Engineer: The target is an M15 family peptidase from Hymenobacter, possibly just one domain, and the binder is an 85-residue minibinder.

Target sequence: MATTAQLTKRYGAAYPRSAAFETRWMEMYTLPIWLKPHFATVYEGKPVTRIWMNKDAIEPFEAVMHELVCTGLIHEIKTYDGCYNPRLMRGLNTPSVHSWGLAFDFNAKLNPLGKAPYGPGMFTREFVAVWKKHGFTAGADFGKGRSDAMHFEFTRKAV

Starting binder: GLEKEIKKELSKLIKLMRKLYRAAKKKGDDKDAQKKYKKYKKQTIKLYKKLNKAVKEEDDEKSKKYLKEIKRFGKRMKKFLKELE

The predicted pose of the binder on its target:
Amino acid sequence: MATTAQLTKRYGAAYPRSAAFETRWMEMYTLPIWLKPHFATVYEGKPVTRIWMNKDAIEPFEAVMHELVCTGLIHEIKTYDGCYNPRLMRGLNTPSVHSWGLAFDFNAKLNPLGKAPYGPGMFTREFVAVWKKHGFTAGADFGKGRSDAMHFEFTRKAV
Amino acid sequence: GLEKEIKKELSKLIKLMRKLYRAAKKKGDDKDAQKKYKKYKKQTIKLYKKLNKAVKEEDDEKSKKYLKEIKRFGKRMKKFLKELE
């Protein structure tokens, strides 16, 4: 898991929003034909067909999606709740990893910030393990009181 | 048309992969079953990548080629699934 300093060194500052960062590091990932059907109703009942994400996250994100589809675990995804969102954390000078387009939120209502992971209706350990296998840090692992089970981030290349 | 047939065959292949995953998981101590499952998963990913590239490039000849490969691969996978069950 990369520090803010490591992320800033590789990608530049996350805030304020920068066209230079976006041009260099962000890419519109069009969902492939084998993935798109699983995202047909995930955004307030509407489809997601493209995700603006950091180039470094594309290969690991796609690897996770392949395995979730092939295992059937993809059915655990009910909503897509965002990736790129340049902002500072509330009351802190620490930017969210979403500010670098390296974090993904799914099932935010079912997996709210601060709720203990792996309860009824939440992501299973098996689902989370797929993300971790492909180099993601899972917010389910952030520790008691700070668990963010909706959240998966890929900061490995900045370490 | 071609797009409709691609969606149909991908749906069939995904269902087969899901069944194969579950069958292999039940045989968790069977190293041969696990090795063979991993081989089918790897080939599925390879075919997805080839087909998606052909579709993105609007290359109908390659799309038809990889669709035919997917159909043949699905038949082999279905046979293996029956052996596990």

What is the site like?

Analyst: It spans target helices, including the stretch from Glu59 to Thr71, and loop residues such as Pro32, Ile33 and Trp34. All structures and binding changes here are computed, with none confirmed by measurement. Each step edits the incumbent, the best binder so far.

Engineer: The first step is M17I, R18T, Y21Q and K41Y. The starting binder has no reliable placement, so the old residues have no known partners. Do these edits improve predicted binding?

Analyst: It appears not; it worsens, and the start remains the incumbent. The variant also lacks a reliable placement, leaving no contacts to explain why.

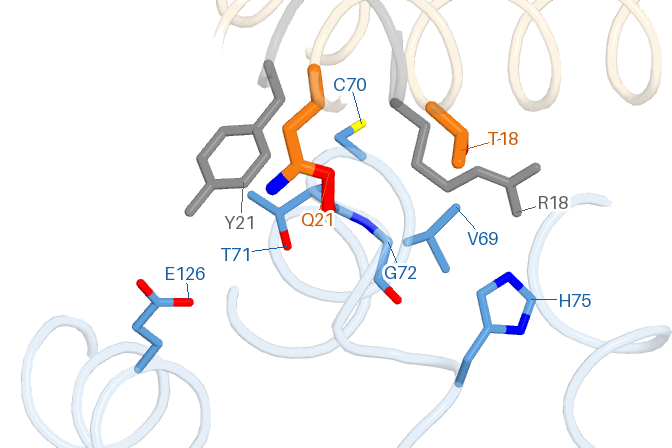
R18T and Y21Q with target Cys70, Thr71 and Glu126, showing old side chains in gray, new ones in orange and target residues in blue. Throughout, dashed lines are the polar contacts of just the one model drawn; some don't hold up in repeat predictions, and the text doesn't count them.

Engineer: Y48F removes a hydroxyl in the binder's second helix, again with no known partners. Does that favour or disfavour binding?

Analyst: It strongly favours predicted binding and becomes the incumbent. The binder now docks convincingly, with Phe48 against target Trp34 and His66. A plain aromatic ring probably suits this spot because a hydroxyl would be costly to bury there.

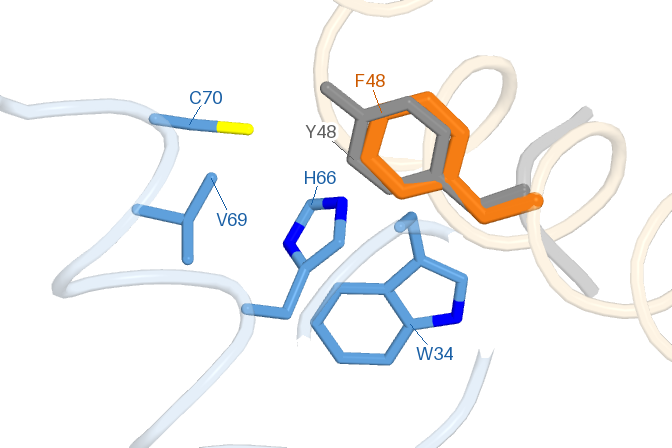
Y48F with target Trp34 and His66.

Engineer: Next come M17F, K41P, F48Y and N52S. Besides those Phe48 contacts, binder Met17 meets target Cys70, Lys41 forms a salt bridge with target Glu67, and Asn52 lies against target Pro32 and Ile33, hydrogen-bonding to the latter's backbone. Is the variant predicted to strengthen or weaken binding?

Analyst: To weaken it greatly, so the incumbent stays. The docking is lost. The restored hydroxyl is a suspect, as is a proline inside a helix, but the edits cannot be separated.

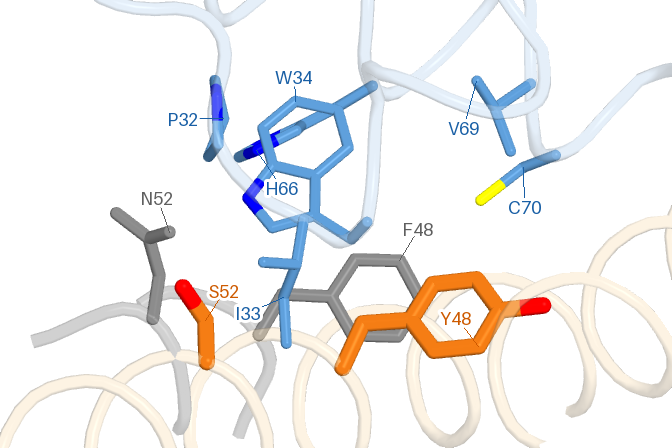
F48Y and N52S with target Pro32, Ile33, Trp34 and His66.

Engineer: Take R18L, Y21A, K41R and K49F. Binder Arg18 hydrogen-bonds to the backbone of target Val69 and lies along Cys70 to Gly72. Binder Tyr21 rests on target Thr71, Lys41 pairs with target Glu67, and Lys49 grazes target Glu62. Is the binder improved?

Analyst: It appears not; predicted binding is far worse, and the set is dropped. No dependable pose remains. Leucine cannot make arginine's side-chain hydrogen bond, which may contribute.

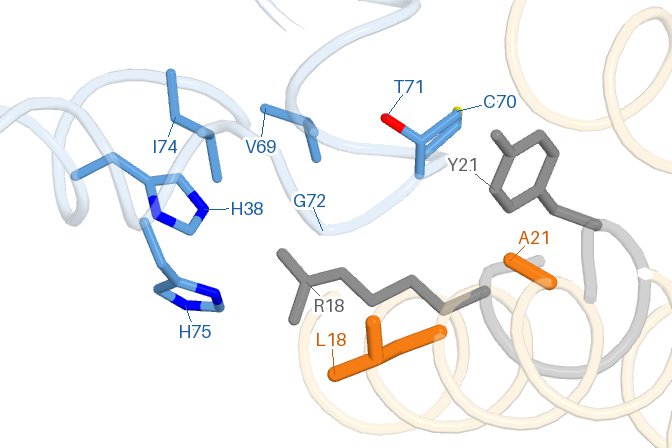
R18L and Y21A with target Val69 through Gly72.

Engineer: N52W alone replaces the asparagine that touches target Pro32 and bonds to the Ile33 backbone. Comment on whether it favours binding.

Analyst: It heavily disfavours predicted binding, so Asn52 stays. The variant has no settled position. Tryptophan is probably too bulky to fit against this loop and preserve the amide's hydrogen bond.

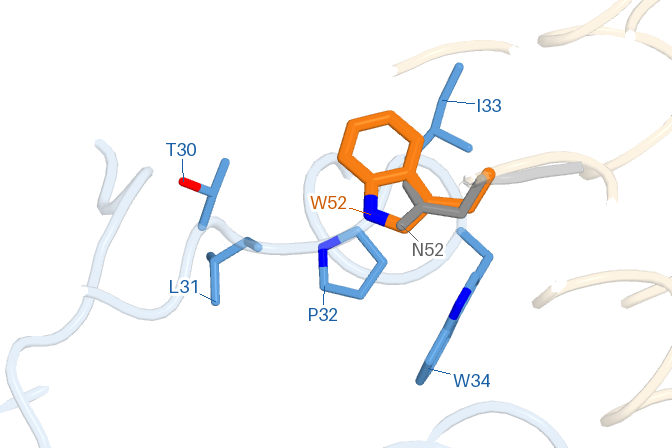
N52W, laid onto the earlier design's pose, with target Pro32, Ile33 and Trp34.

Engineer: I45Y replaces an isoleucine resting on target His66. Is it predicted to strengthen or weaken binding?

Analyst: To strengthen it, and it becomes the incumbent. Binder Tyr45 lies across target Glu62, Ala63 and His66, hydrogen-bonding to Glu62 and the Ala63 backbone, while its own backbone bonds to His66. The longer, polar-tipped side chain likely suits this partly charged helix face. Binder Lys7 and Ile14 also gain contact with target Ile33 and His38, respectively.

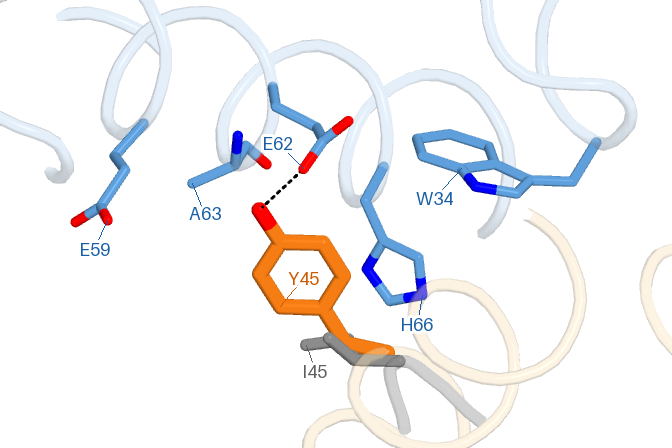
I45Y with target Glu62, Ala63 and His66.

Engineer: Now L10Y, M17V, R18T and Y21R, all in the first helix. Binder Leu10 touches target Ile33 and Trp34, and Met17 touches target Cys70. Binder Arg18 bonds to target His38 and the Val69 backbone, and Tyr21 rests on target Thr71 and bonds to Glu126. Do they improve the binder?

Analyst: It appears not; predicted binding falls sharply, and the incumbent holds. The complex is no longer well defined. Valine and threonine are shorter and less suited to helices than the residues they replace, but no single cause is established.

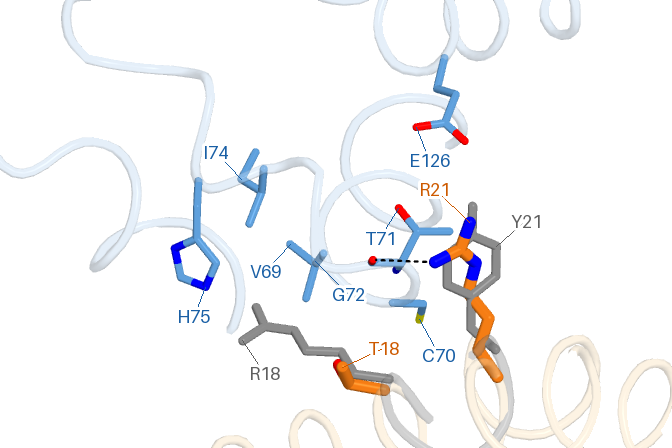
R18T and Y21R with target Val69, Cys70, Thr71 and Glu126.

Engineer: Consider K7L, R18Q, Y37F and T44S. Binder Lys7 touches target Ile33, and Arg18 has those same bonds. Binder Tyr37 only brushes target Thr71, and Thr44 brushes target His66 and Cys70. Do they favour or disfavour binding?

Analyst: They favour predicted binding, and all enter the incumbent. Binder Leu7 keeps the Ile33 contact. Gln18 loses the bond to target His38 but retains those to the Val69 and Cys70 backbones, the latter through its own backbone. Binder Phe37 settles against target Cys70 and Thr71, Ser44 hydrogen-bonds to target His66, and Lys41 gains packing on target Glu67 and Cys70. A closer fit along this target helix may explain the gain, though the credit belongs to the group.

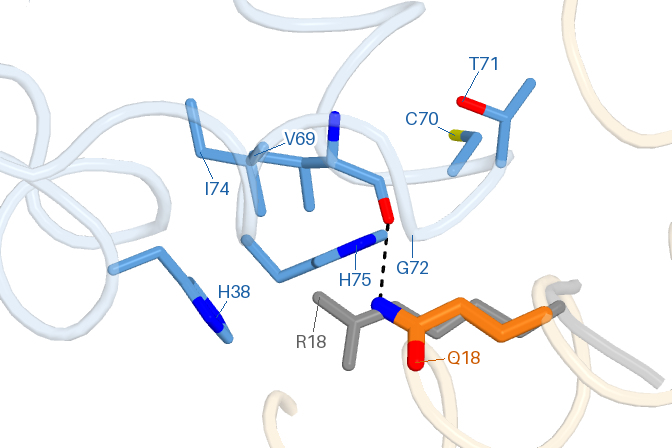
R18Q with target His38, Val69, Cys70 and Gly72.

Engineer: Y21S removes the ring touching target Thr71 and its bond to Glu126. Is binding predicted to strengthen or weaken?

Analyst: Neither; it stays about the same, and Tyr21 is kept. Binder Ser21 only skims target Cys70 and Thr71, and binder Phe37 and Lys41 lose some packing. Those contacts seem dispensable here.

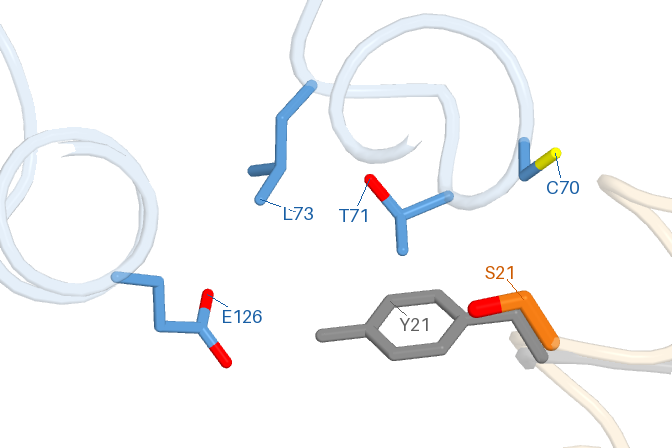
Y21S with target Cys70, Thr71 and Glu126.

Engineer: E3K reverses the charge of a binder residue that hardly reaches target Ile33. Is that an improvement?

Analyst: It appears not; predicted binding is essentially unchanged, and Glu3 stays. Binder Lys3 does lie against Ile33, but probably too peripherally to matter.

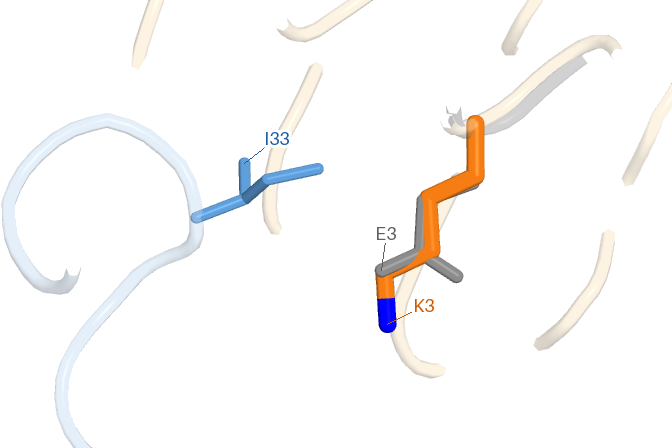
E3K with target Ile33.

Engineer: Y21H puts a smaller ring where tyrosine meets target Thr71 and Glu126. Comment on whether it favours or disfavours binding.

Analyst: It does neither in the predictions, so the incumbent stands. Binder His21 keeps the Thr71 contact without the Glu126 bond. As with serine, that bond seems to add little.

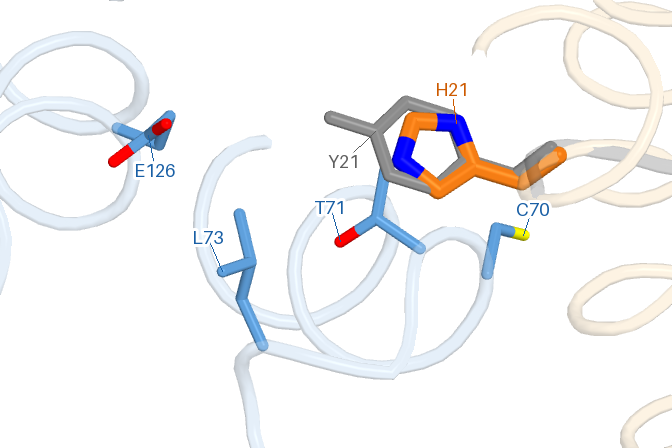
Y21H with target Thr71 and Glu126.

Engineer: L7D puts an acid in place of the leucine against target Ile33. Is it predicted to strengthen or weaken binding?

Analyst: Neither; predicted binding is about level, and Leu7 remains. Binder Asp7 has no lasting target contact, while binder Leu51 now meets Ile33 and may compensate. This suggests K7L was not the main source of the earlier gain.

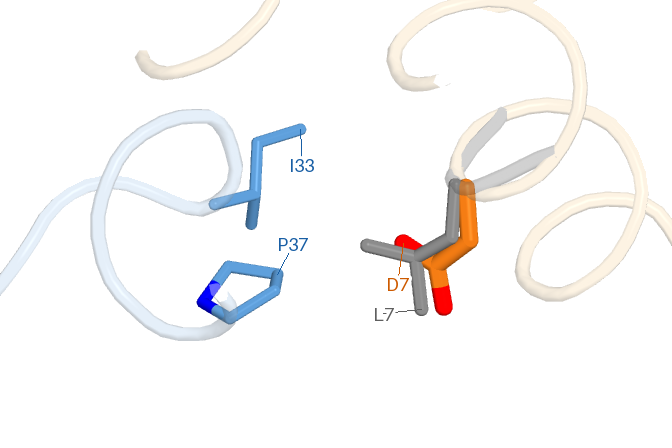
L7D with target Ile33 and Pro37.

Engineer: Next are E3M, A33V, K41L and Y45K. Binder Glu3 grazes target Ile33, and Ala33 has no regular partner. Binder Lys41 touches target Cys70 and pairs with Glu67, but sits near the like-charged Lys133. Binder Tyr45 spans target Glu62, Ala63 and His66. Is the binder improved?

Analyst: It appears not; predicted binding hardly changes, and none is kept. Binder Met3 and Val33 make no steady contact. Binder Leu41 lies against target His66, Glu67 and Cys70, shedding both the salt bridge and the repulsion. Binder Lys45 still covers target Ala63 and His66, without tyrosine's side-chain hydrogen bonds. Losses and gains may cancel.

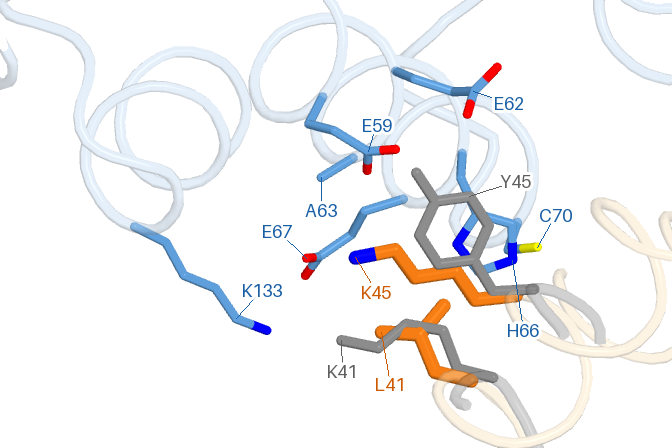
Y45K and K41L with target Ala63, His66, Glu67 and Lys133.

Engineer: Take L10M, Y21W, Y45F and F48L. Binder Leu10 touches target Ile33 and Trp34, Tyr21 meets target Thr71 and Glu126, Tyr45 bonds to target Glu62 and Ala63, and Phe48 contacts target Trp34 and His66. Do they favour or disfavour binding?

Analyst: They disfavour predicted binding and are discarded. Binder Met10 keeps leucine's partners, and Trp21 keeps only Thr71. Binder Phe45 adds target Trp34 but loses its hydrogen bonds, and Leu48 no longer reaches target His66. The changes at binder positions 45 and 48 are plausible causes, though neither is isolated.

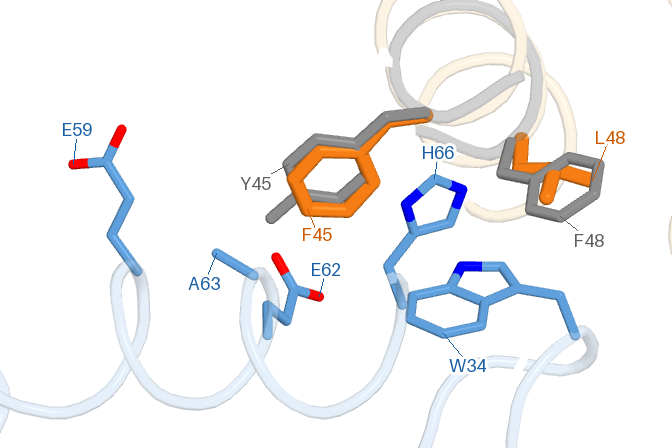
Y45F and F48L with target Trp34, Glu62, Ala63 and His66.

Engineer: I6R replaces an isoleucine that just brushes target Ile33. Is binding predicted to strengthen or weaken?

Analyst: Neither; it stays much the same, so Ile6 remains. Binder Arg6 rests against Ile33, which offers its charge no partner.

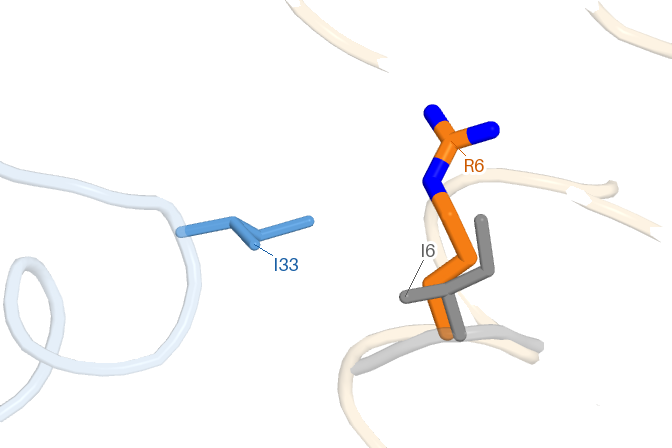
I6R with target Ile33.

Engineer: I6L keeps that lightly touching position hydrophobic. Does it improve the binder?

Analyst: It appears not; predicted binding barely moves, and the incumbent stays. Binder Leu6 and Leu51 both gain contact with target Ile33. Extra coverage of that residue seems to bring little, whether the side chain is charged or hydrophobic.

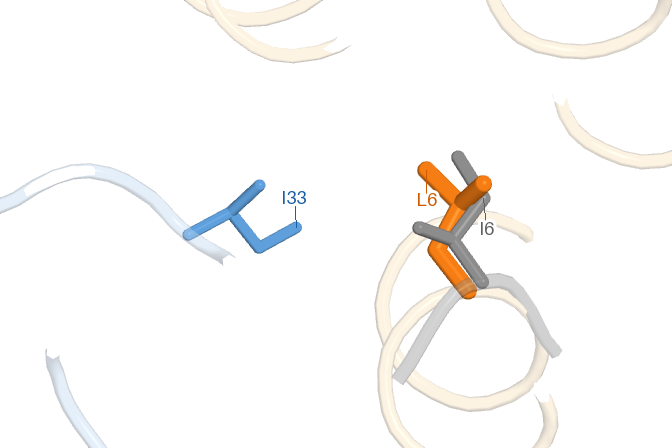
I6L with target Ile33.

Engineer: Which design is best overall?

Analyst: The one carrying K7L, R18Q, Y37F, T44S, I45Y and Y48F. It is predicted to bind far better than the start, with a confidently modelled interface.

Final sequence: GLEKEILKELSKLIKLMQKLYRAAKKKGDDKDAQKKFKKYKKQSYKLFKKLNKAVKEEDDEKSKKYLKEIKRFGKRMKKFLKELE

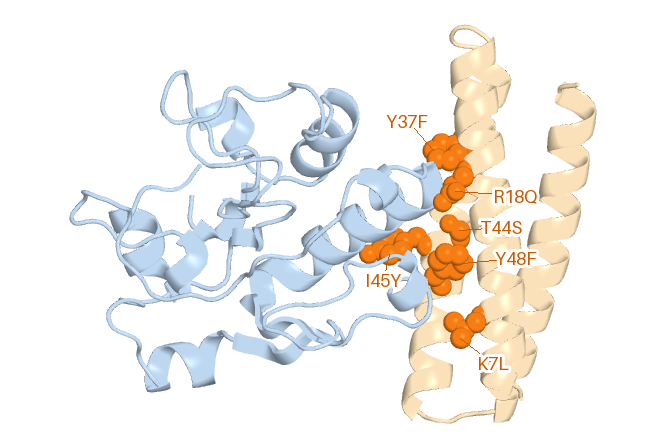
The whole final complex, with the target pale blue, the binder pale orange and side chains that differ from the start as orange spheres.

Engineer: What does this target want from a binder?

Analyst: The predictions most clearly favour phenylalanine at binder position 48, against target Trp34 and His66. They also favour tyrosine over isoleucine at 45, across target Glu62 to His66, although lysine is tolerated alongside other edits. A compact amide at 52 suits the backbone of target Ile33.

With less direct evidence, they favour a long hydrogen-bond donor at binder position 18 for the target Val69 backbone, a small hydroxyl at 44 for target His66, and hydrophobic side chains at 10, 17 and 37 over target Trp34 and Cys70. Binder positions 3, 6, 7 and 21 tolerate the single substitutions tried without gaining from them. The predictions argue for avoiding tyrosine at 48 and tryptophan at 52, and for caution about replacing 17, 18 and their neighbours together.